Interviewer: The target is the sulfurtransferase complex subunit TusD, from unclassified Gammaproteobacteria.

Target sequence: MKISVVVQGSPYSQCCASALAYTEAALESGHEISRVFFHQDGVLVANHFSSPPQDEPDIGKMWSELAEKHELELVVCITSASRRGILDEAESNRNDSKSYNLAANFIVGGLGLLMDAVLESDRAITFGG

Starting minibinder: GKYTLTVNRYDADDISPIEDDDELDIEFDFEYEDDAFEAILQLLDFIYAHGNDEYAYDITVER

Backbone model:
């Protein structure tokens, strides 16, 4: 089965963790993940400058590692990311910023990528925020 | 119409990719792809605005 995942909840919410567990279970069951799309507060997971306390799980690192292991496409919504100060190198250059903070294994994309994923997937699961 | 939008709701901690136990909650028919996409955007806004981490939603489009 081909599955897309949409994550709206922040890395501090249960739904981001639930989305990660669901995505990992789907891959372990032999399903294909078309795309994981981070929308609204979900984009905060891709902030490379975020540093949780040592005694807390680093959910962003867990997403990045899962993506590296399975070659997942992790997409942050360009509008949601920009509104929340999440910038890739291209967006940083456009804003004359001296740095960018998009974590490894994440890419910035528009809602068109989400809609493409919905059309090509058998299921598109949204974890709200 | 040419595009059928199906929405199902699940408990977020109970949804499993191992078994397909979907129950159809509601179904919308659209003639045009853009109308289906607009409905999806409105659903996403609605889901986010309620700030509820108890549920996950399967939002599927069939052509």
């Amino acid at each position: 089965m081909k599955i897309s995942v949409v994550v709206q909840g922040s890395p501090y919410s249960q739904c981001c963790a639930s989305a990660l567990a669901y995505t990992e279970a789907a891959l372990e069951s032999g399903h294909e993940i078309s795309r994981v799309f981070f929308h609204q507060d979900g984009v905060l997971v891709a902030n490379h400058f975020s540093s949780p306390p040592q005694d807390e799980p680093d959910i962003g690192k867990m997403w990045s590692e899962l993506a590296e292991k399975h070659e997942l496409e992790l997409v942050v919504c360009i509008t949601s990311a920009s509104r929340r100060g999440i910038l890739d190198e291209a967006e940083s250059n456009r804003n004359d910023s001296k740095s960018y903070n998009l974590a490894a294994n994440f890419i910035v994309g528009g809602l068109g990528l989400l809609m493409d994923a919905v059309l090509e997937s058998d299921r598109a699961i949204t974890f709200g925020g | 119409g040419k595009y059928t939008l199906t929405v199902n709701r699940y408990d977020a901690d109970d949804i499993s990719p191992i078994e397909d136990d979907d129950e159809l909650d509601i179904e919308f028919d659209f003639e045009y792809e853009d109308d289906a996409f607009e409905a999806i955007l409105q659903l996403l806004d609605f889901i986010y605005a309620h700030g509820n981490d108890e549920y996950a939603y399967d939002i599927t489009v069939e052509r």

Designer: All structures and mutation effects here are computed predictions, not measurements.

Interviewer: In which direction do the binder mutations Y10M/F37E push binding?

Designer: Upward, as predicted, making this the running best. On the binder's first strand, Tyr10 hydrogen-bonds to target Arg123; Met10 instead lies against target Tyr22 and Ile125, plausibly suiting its flexible, nonpolar chain. On the binder's helix, Glu37 keeps Phe37's contact with target Met115 but loses Leu119. Neither mutation earns credit alone.

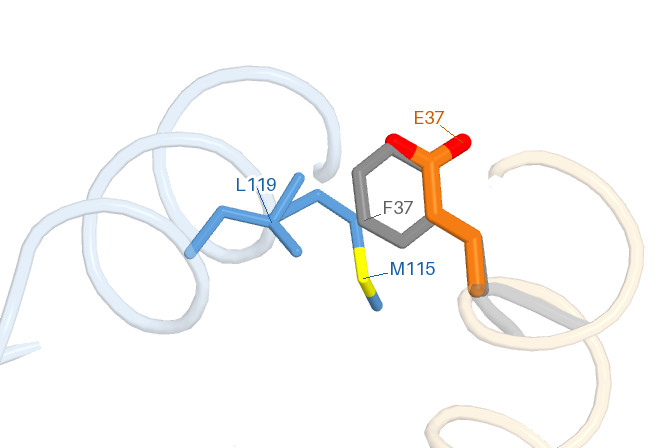
F37E beside target Met115 and Leu119, with the old side chain gray, the new orange and target residues blue. In every panel, a dashed line is a polar contact in that particular model; the description keeps to bonds found in a majority of the models.

Interviewer: Should E19V/L44A/D53N/V61M be considered a downgrade from the running best?

Designer: Yes, a large predicted downgrade, with no reliable binding arrangement. The binder's helical Leu44 rests against target Gln8 and Thr126, and alanine may leave a gap there, though the other mutations could contribute.

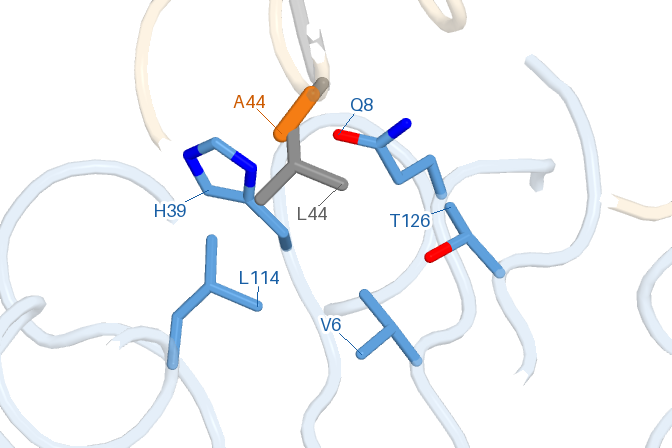
L44A with target Val6, Gln8, His39, Leu114 and Thr126.

Interviewer: Explain what E37F/I47L/D58E/I59L does to binding.

Designer: It leaves predicted binding about unchanged, so the running best stands. On the binder's helix, Phe37 regains target Leu119, while Leu47 only grazes target Thr126. On its third strand, Glu58 preserves the salt bridge to target Arg123, and Leu59 the backbone hydrogen bond to target Ala124, as befits conservative replacements.

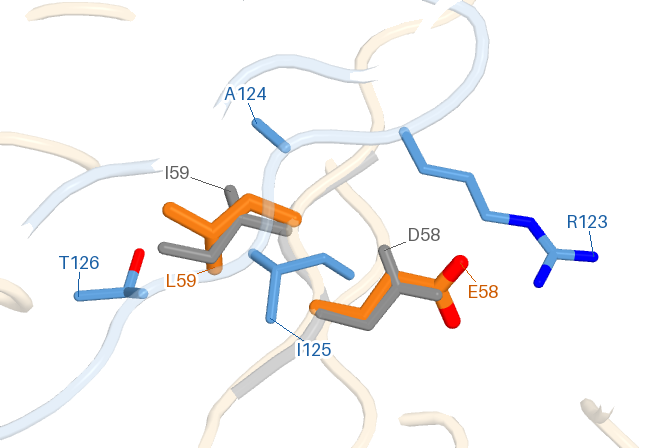
D58E/I59L along target Arg123 through Thr126.

Interviewer: How does I47N/D53S/I59F look for binding?

Designer: Very poor in the prediction, which cannot place the binder confidently. Binder Asn47 puts a polar group where isoleucine meets target Thr126, Ser53 replaces a loop residue contacting target Gln14 and Cys15, and Phe59 might crowd the paired strands. Any could be responsible.

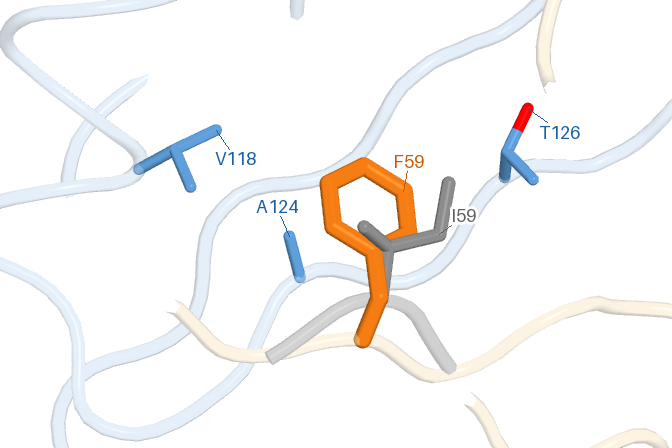
I59F near target Val118, Ala124 and Thr126.

Interviewer: Rate D58E/I59D as a modification.

Designer: Very harmful to predicted binding; no dependable complex emerges. Binder Glu58 is tolerated alongside Leu59, so suspicion falls on Asp59. Position 59 pairs with target Ala124 through its backbone, but aspartate favors strands poorly and may bring charge into nonpolar surroundings.

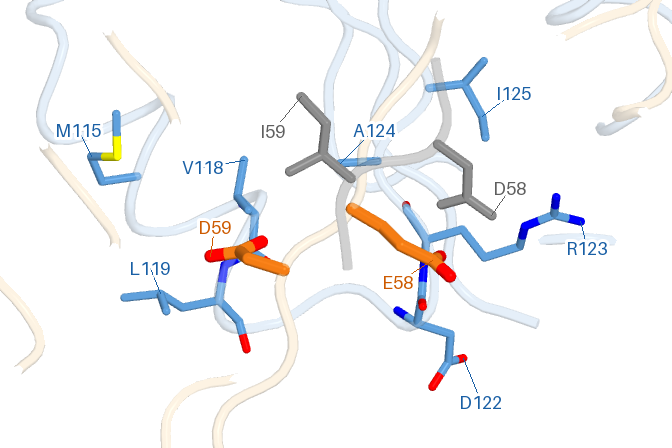
D58E/I59D laid onto the earlier pose, near target Val118, Arg123 and Ala124.

Interviewer: Tell me what L44F/G51P/N52D/D53P does to affinity.

Designer: It raises predicted affinity, and all four carry forward. Binder Phe44 keeps leucine's backbone bond to target Gln8 and contact with Thr126, and adds Val6, Leu114 and Val118, apparently filling a hydrophobic pocket. In the following binder loop, Pro53 gives up target Gln14 and Cys15, both prolines settle against target Gly129, and Asp52 brushes it. A stiffer loop may also help.

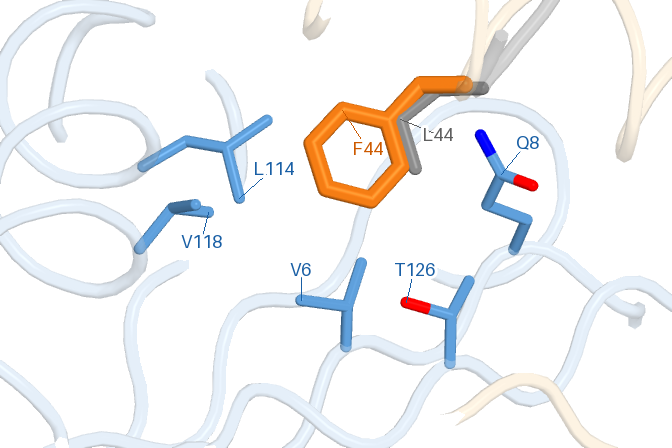
L44F among target Val6, Gln8, Leu114, Val118 and Thr126.

Interviewer: Which way does I40M/Y57D push binding?

Designer: Sharply downward in the prediction, leaving the binder's placement uncertain. Its helical Ile40 sits against target Met115 and Val118, and its Tyr57 pairs backbones with target Thr126. Methionine may fit less well, or aspartate may unsettle the strand.

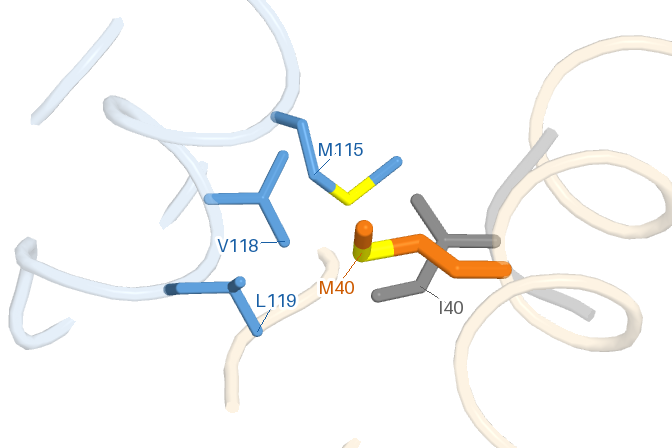
I40M laid onto the earlier pose, beside target Met115, Val118 and Leu119.

Interviewer: Is D13N/I15T/P17I/T60V a downgrade from the running best?

Designer: No, a predicted upgrade, and it takes over. In the binder's loop, Asn13 hydrogen-bonds to target Ser18, where aspartate has no lasting partner. The other binder positions keep their neighbors: Thr15 has target Ala21 and Ala25, Ile17 has target Tyr22, Ala26 and His31, and Val60 has target Arg123. The new bond is a plausible but unisolated cause.

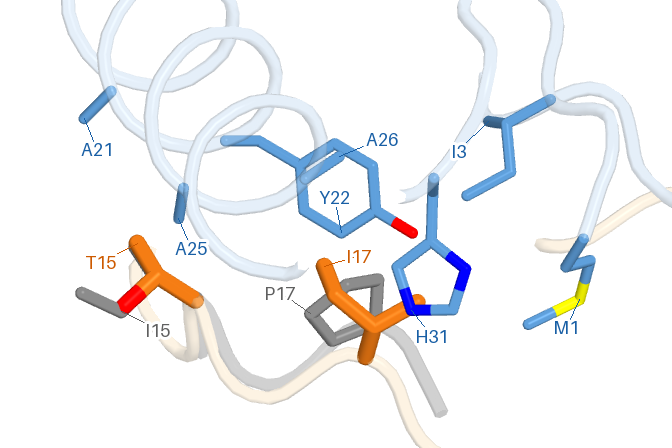
P17I/I15T with target Ala21, Tyr22, Ala25, Ala26 and His31.

Interviewer: Explain how T15I/E33A/P53R/V61A affects binding.

Designer: It severely impairs modelled binding, with no trustworthy docking. Binder Ile15 appears in earlier running bests, so likelier causes include removing Pro53 from beside target Gly129 and shortening Val61 against target Leu119.

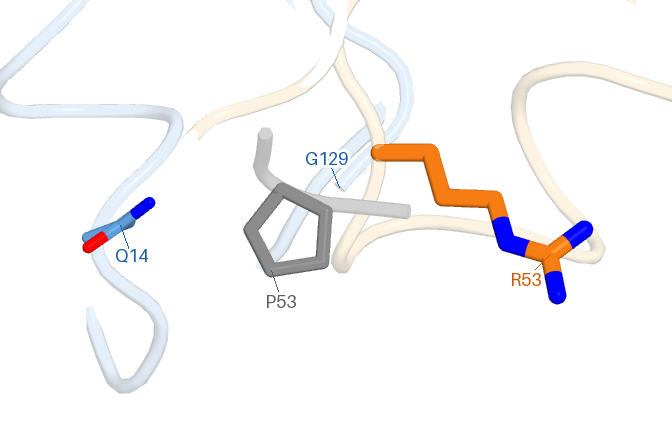
P53R laid onto the earlier pose, near target Gln14 and Gly129.

Interviewer: How does S16D/F44L/D45G/V61T look?

Designer: Poor; predicted binding deteriorates. Binder Leu44 loses the ring's contacts with target Val6, Leu114 and Val118, supporting the pocket interpretation. However, Gly45 could also loosen the binder's helix, and its Thr15 slips off target Ala21. Binder Thr61 still reaches target Leu119.

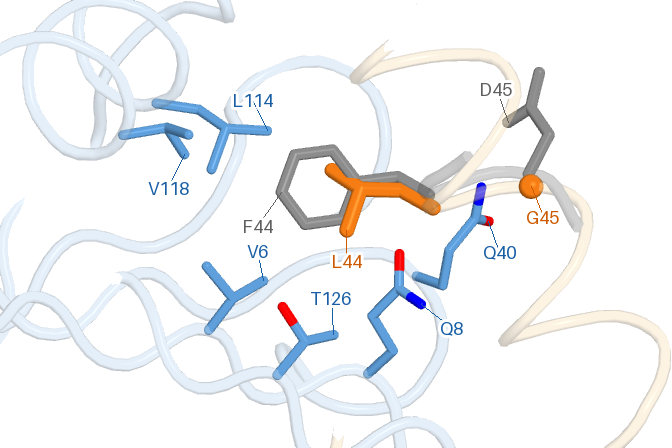
F44L/D45G with target Val6, Gln40, Leu114 and Val118.

Interviewer: How would you rate D14Q/I40V/E54K?

Designer: Strongly harmful, going by the prediction, and the binder shifts position. Its shorter Val40 no longer reaches target Met115 and Val118, and its Thr15 leaves target Ala21 and Ala25. Binder loop positions 14 and 54 have little contact to lose, though their altered charges might matter.

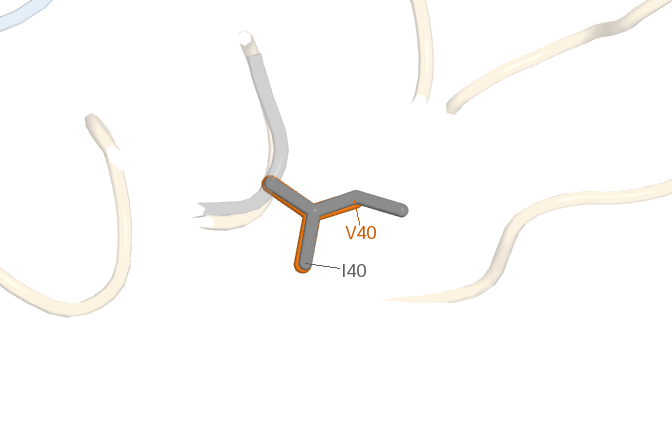
I40V with the old binder laid onto the new pose, and no target residue close enough to draw.

Interviewer: What does I17Y/D58F do to affinity?

Designer: It lowers expected affinity. Binder Tyr17 loses isoleucine's hold on target Tyr22, Ala26 and His31, although binder Ile18 partly steps in. Binder Phe58 still lies against target Arg123 and Ile125 and adds Tyr22, but cannot form the salt bridge. The new packing apparently fails to repay these losses.

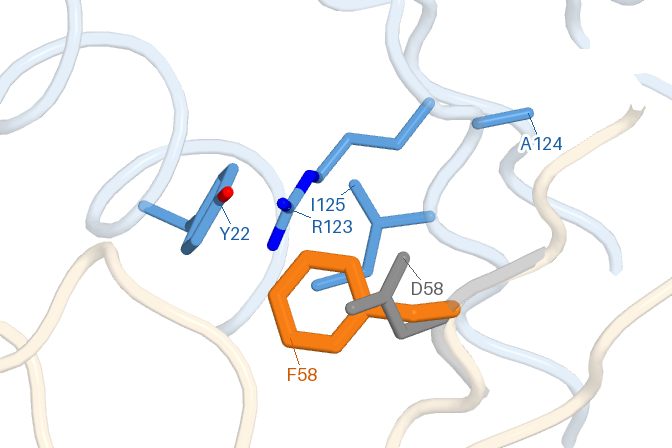
D58F beside target Tyr22, Arg123 and Ile125.

Interviewer: In which direction does I26F/E33K/R63N move binding?

Designer: Upward in the model, giving a new running best, though the contacts don't readily explain why. Binder position 26, on the second strand, remains without a steady target partner, Lys33 skims target Leu119 just as glutamate does, and Asn63 drops a hydrogen bond to that residue's backbone. Elsewhere, binder Tyr48 gains a backbone hydrogen bond to target Gln8.

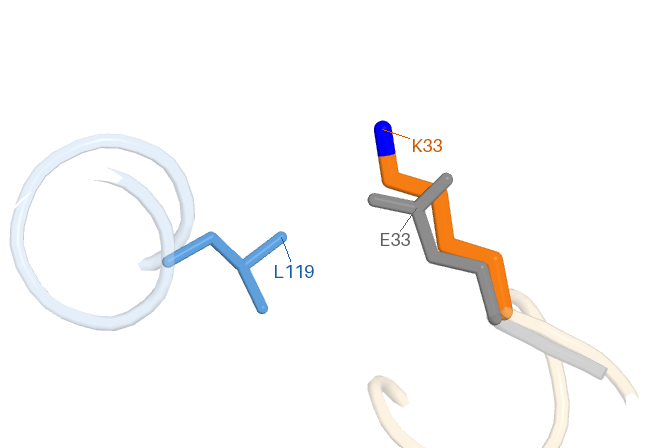
E33K near target Leu119.

Interviewer: Should we count T15G/E37Y/P53D as a downgrade?

Designer: Yes, a predicted downgrade. Binder Gly15 has no side chain to cover target Ala21 and Ala25, and the nearby bond to target Ser18 disappears, suggesting a looser loop. Binder Tyr37 keeps target Met115 but loses Leu119, which Glu37 reaches in the running best. Binder Asp53 trades target Gly129 for Gln14.

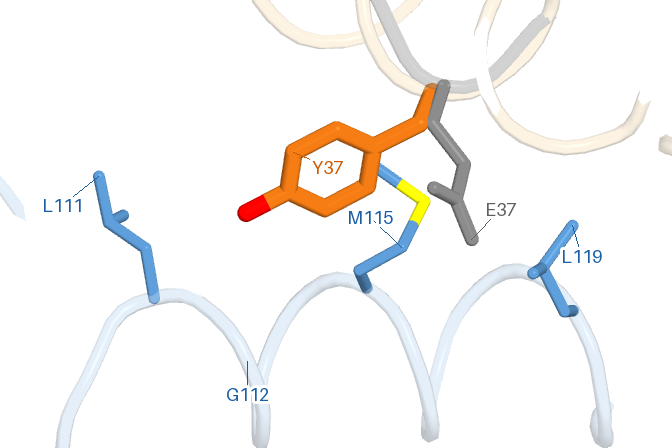
E37Y with target Leu111, Gly112, Met115 and Leu119.

Interviewer: Explain what A12Q/D14N/P53K does to binding.

Designer: It greatly impairs computed binding, and no convincing complex forms. Glutamine may be too large where binder Ala12 meets target Phe127, while Lys53 removes proline's constraint on the binder loop beside target Gly129. Their effects can't be separated from D14N.

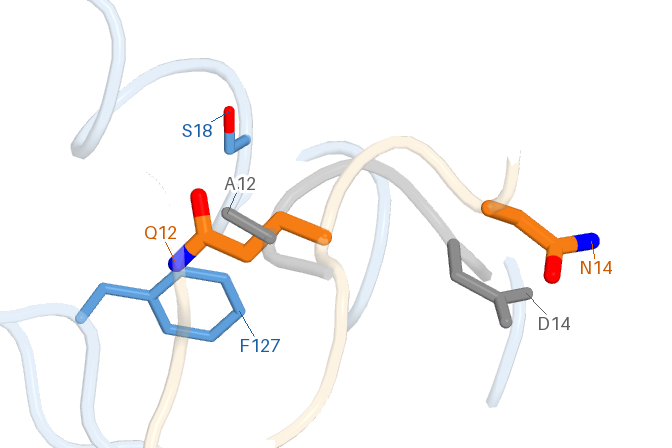
A12Q/D14N laid onto the earlier pose, near target Ser18 and Phe127.

Interviewer: How does A12V/L41I/D58N look for binding?

Designer: Poor; predicted binding falls steeply. Binder Val12 and Ile41 retain target Phe127 and Met115, respectively, but neutral Asn58 loses both the salt bridge to target Arg123 and contact with Ile125. Binder Met10 and Asn13 also lose their partners, so charge may be only part of the explanation.

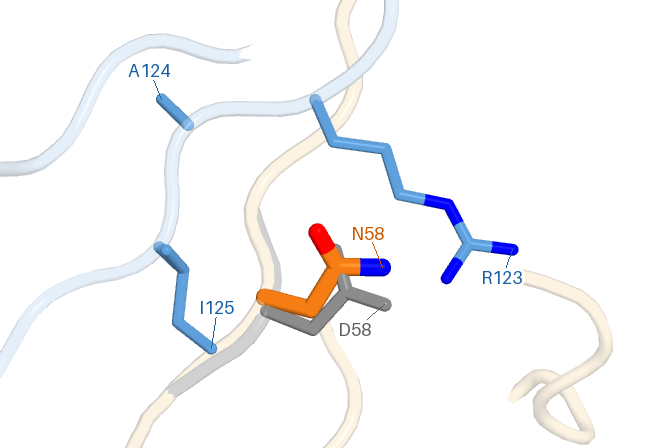
D58N beside target Arg123, Ala124 and Ile125.

Interviewer: Which design is best overall?

Designer: The one combining Y10M/F37E, L44F/G51P/N52D/D53P, D13N/I15T/P17I/T60V and I26F/E33K/R63N. It is predicted to bind far better than the start, with a confidently modelled interface.

Final sequence: GKYTLTVNRMDANDTSIIEDDDELDFEFDFEYKDDAEEAILQLFDFIYAHPDPEYAYDIVVEN

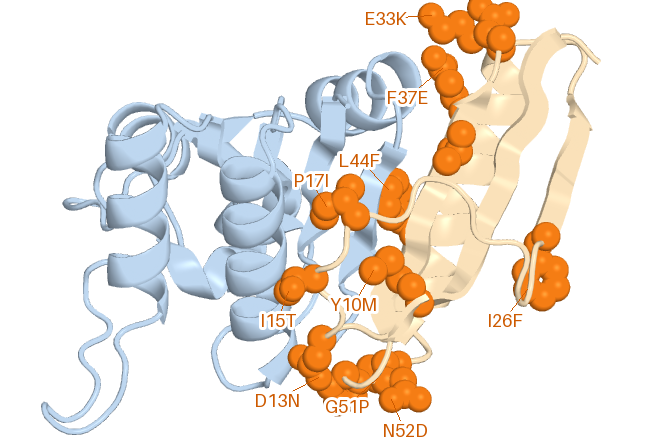
The final complex, with the target pale blue, the binder pale orange and side chains differing from the start as orange spheres.

Interviewer: What does this target want from a binder?

Designer: The predictions favor three features, though mutations come in groups, so individual roles are inferences. First is a binder strand pairing backbones with target Ala124 and Thr126, carrying Tyr57, an aliphatic residue at 59 and an acid at 58 for target Arg123. Second is a hydrophobic helix face, with binder Ile40 against target Met115 and Val118, and aromatic Phe44 reaching target Val6 and Leu114. Third is coverage of the target helix around Tyr22, using nonpolar binder Met10 and Ile17, compact Thr15 and hydrogen-bonding Asn13.

Prolines at binder positions 51 and 53 also belong to the favored combination. The predictions disfavor variants that put aspartate at 57 or 59, neutralize 58, shrink 40 or 44, or introduce glycine at 15 or 45.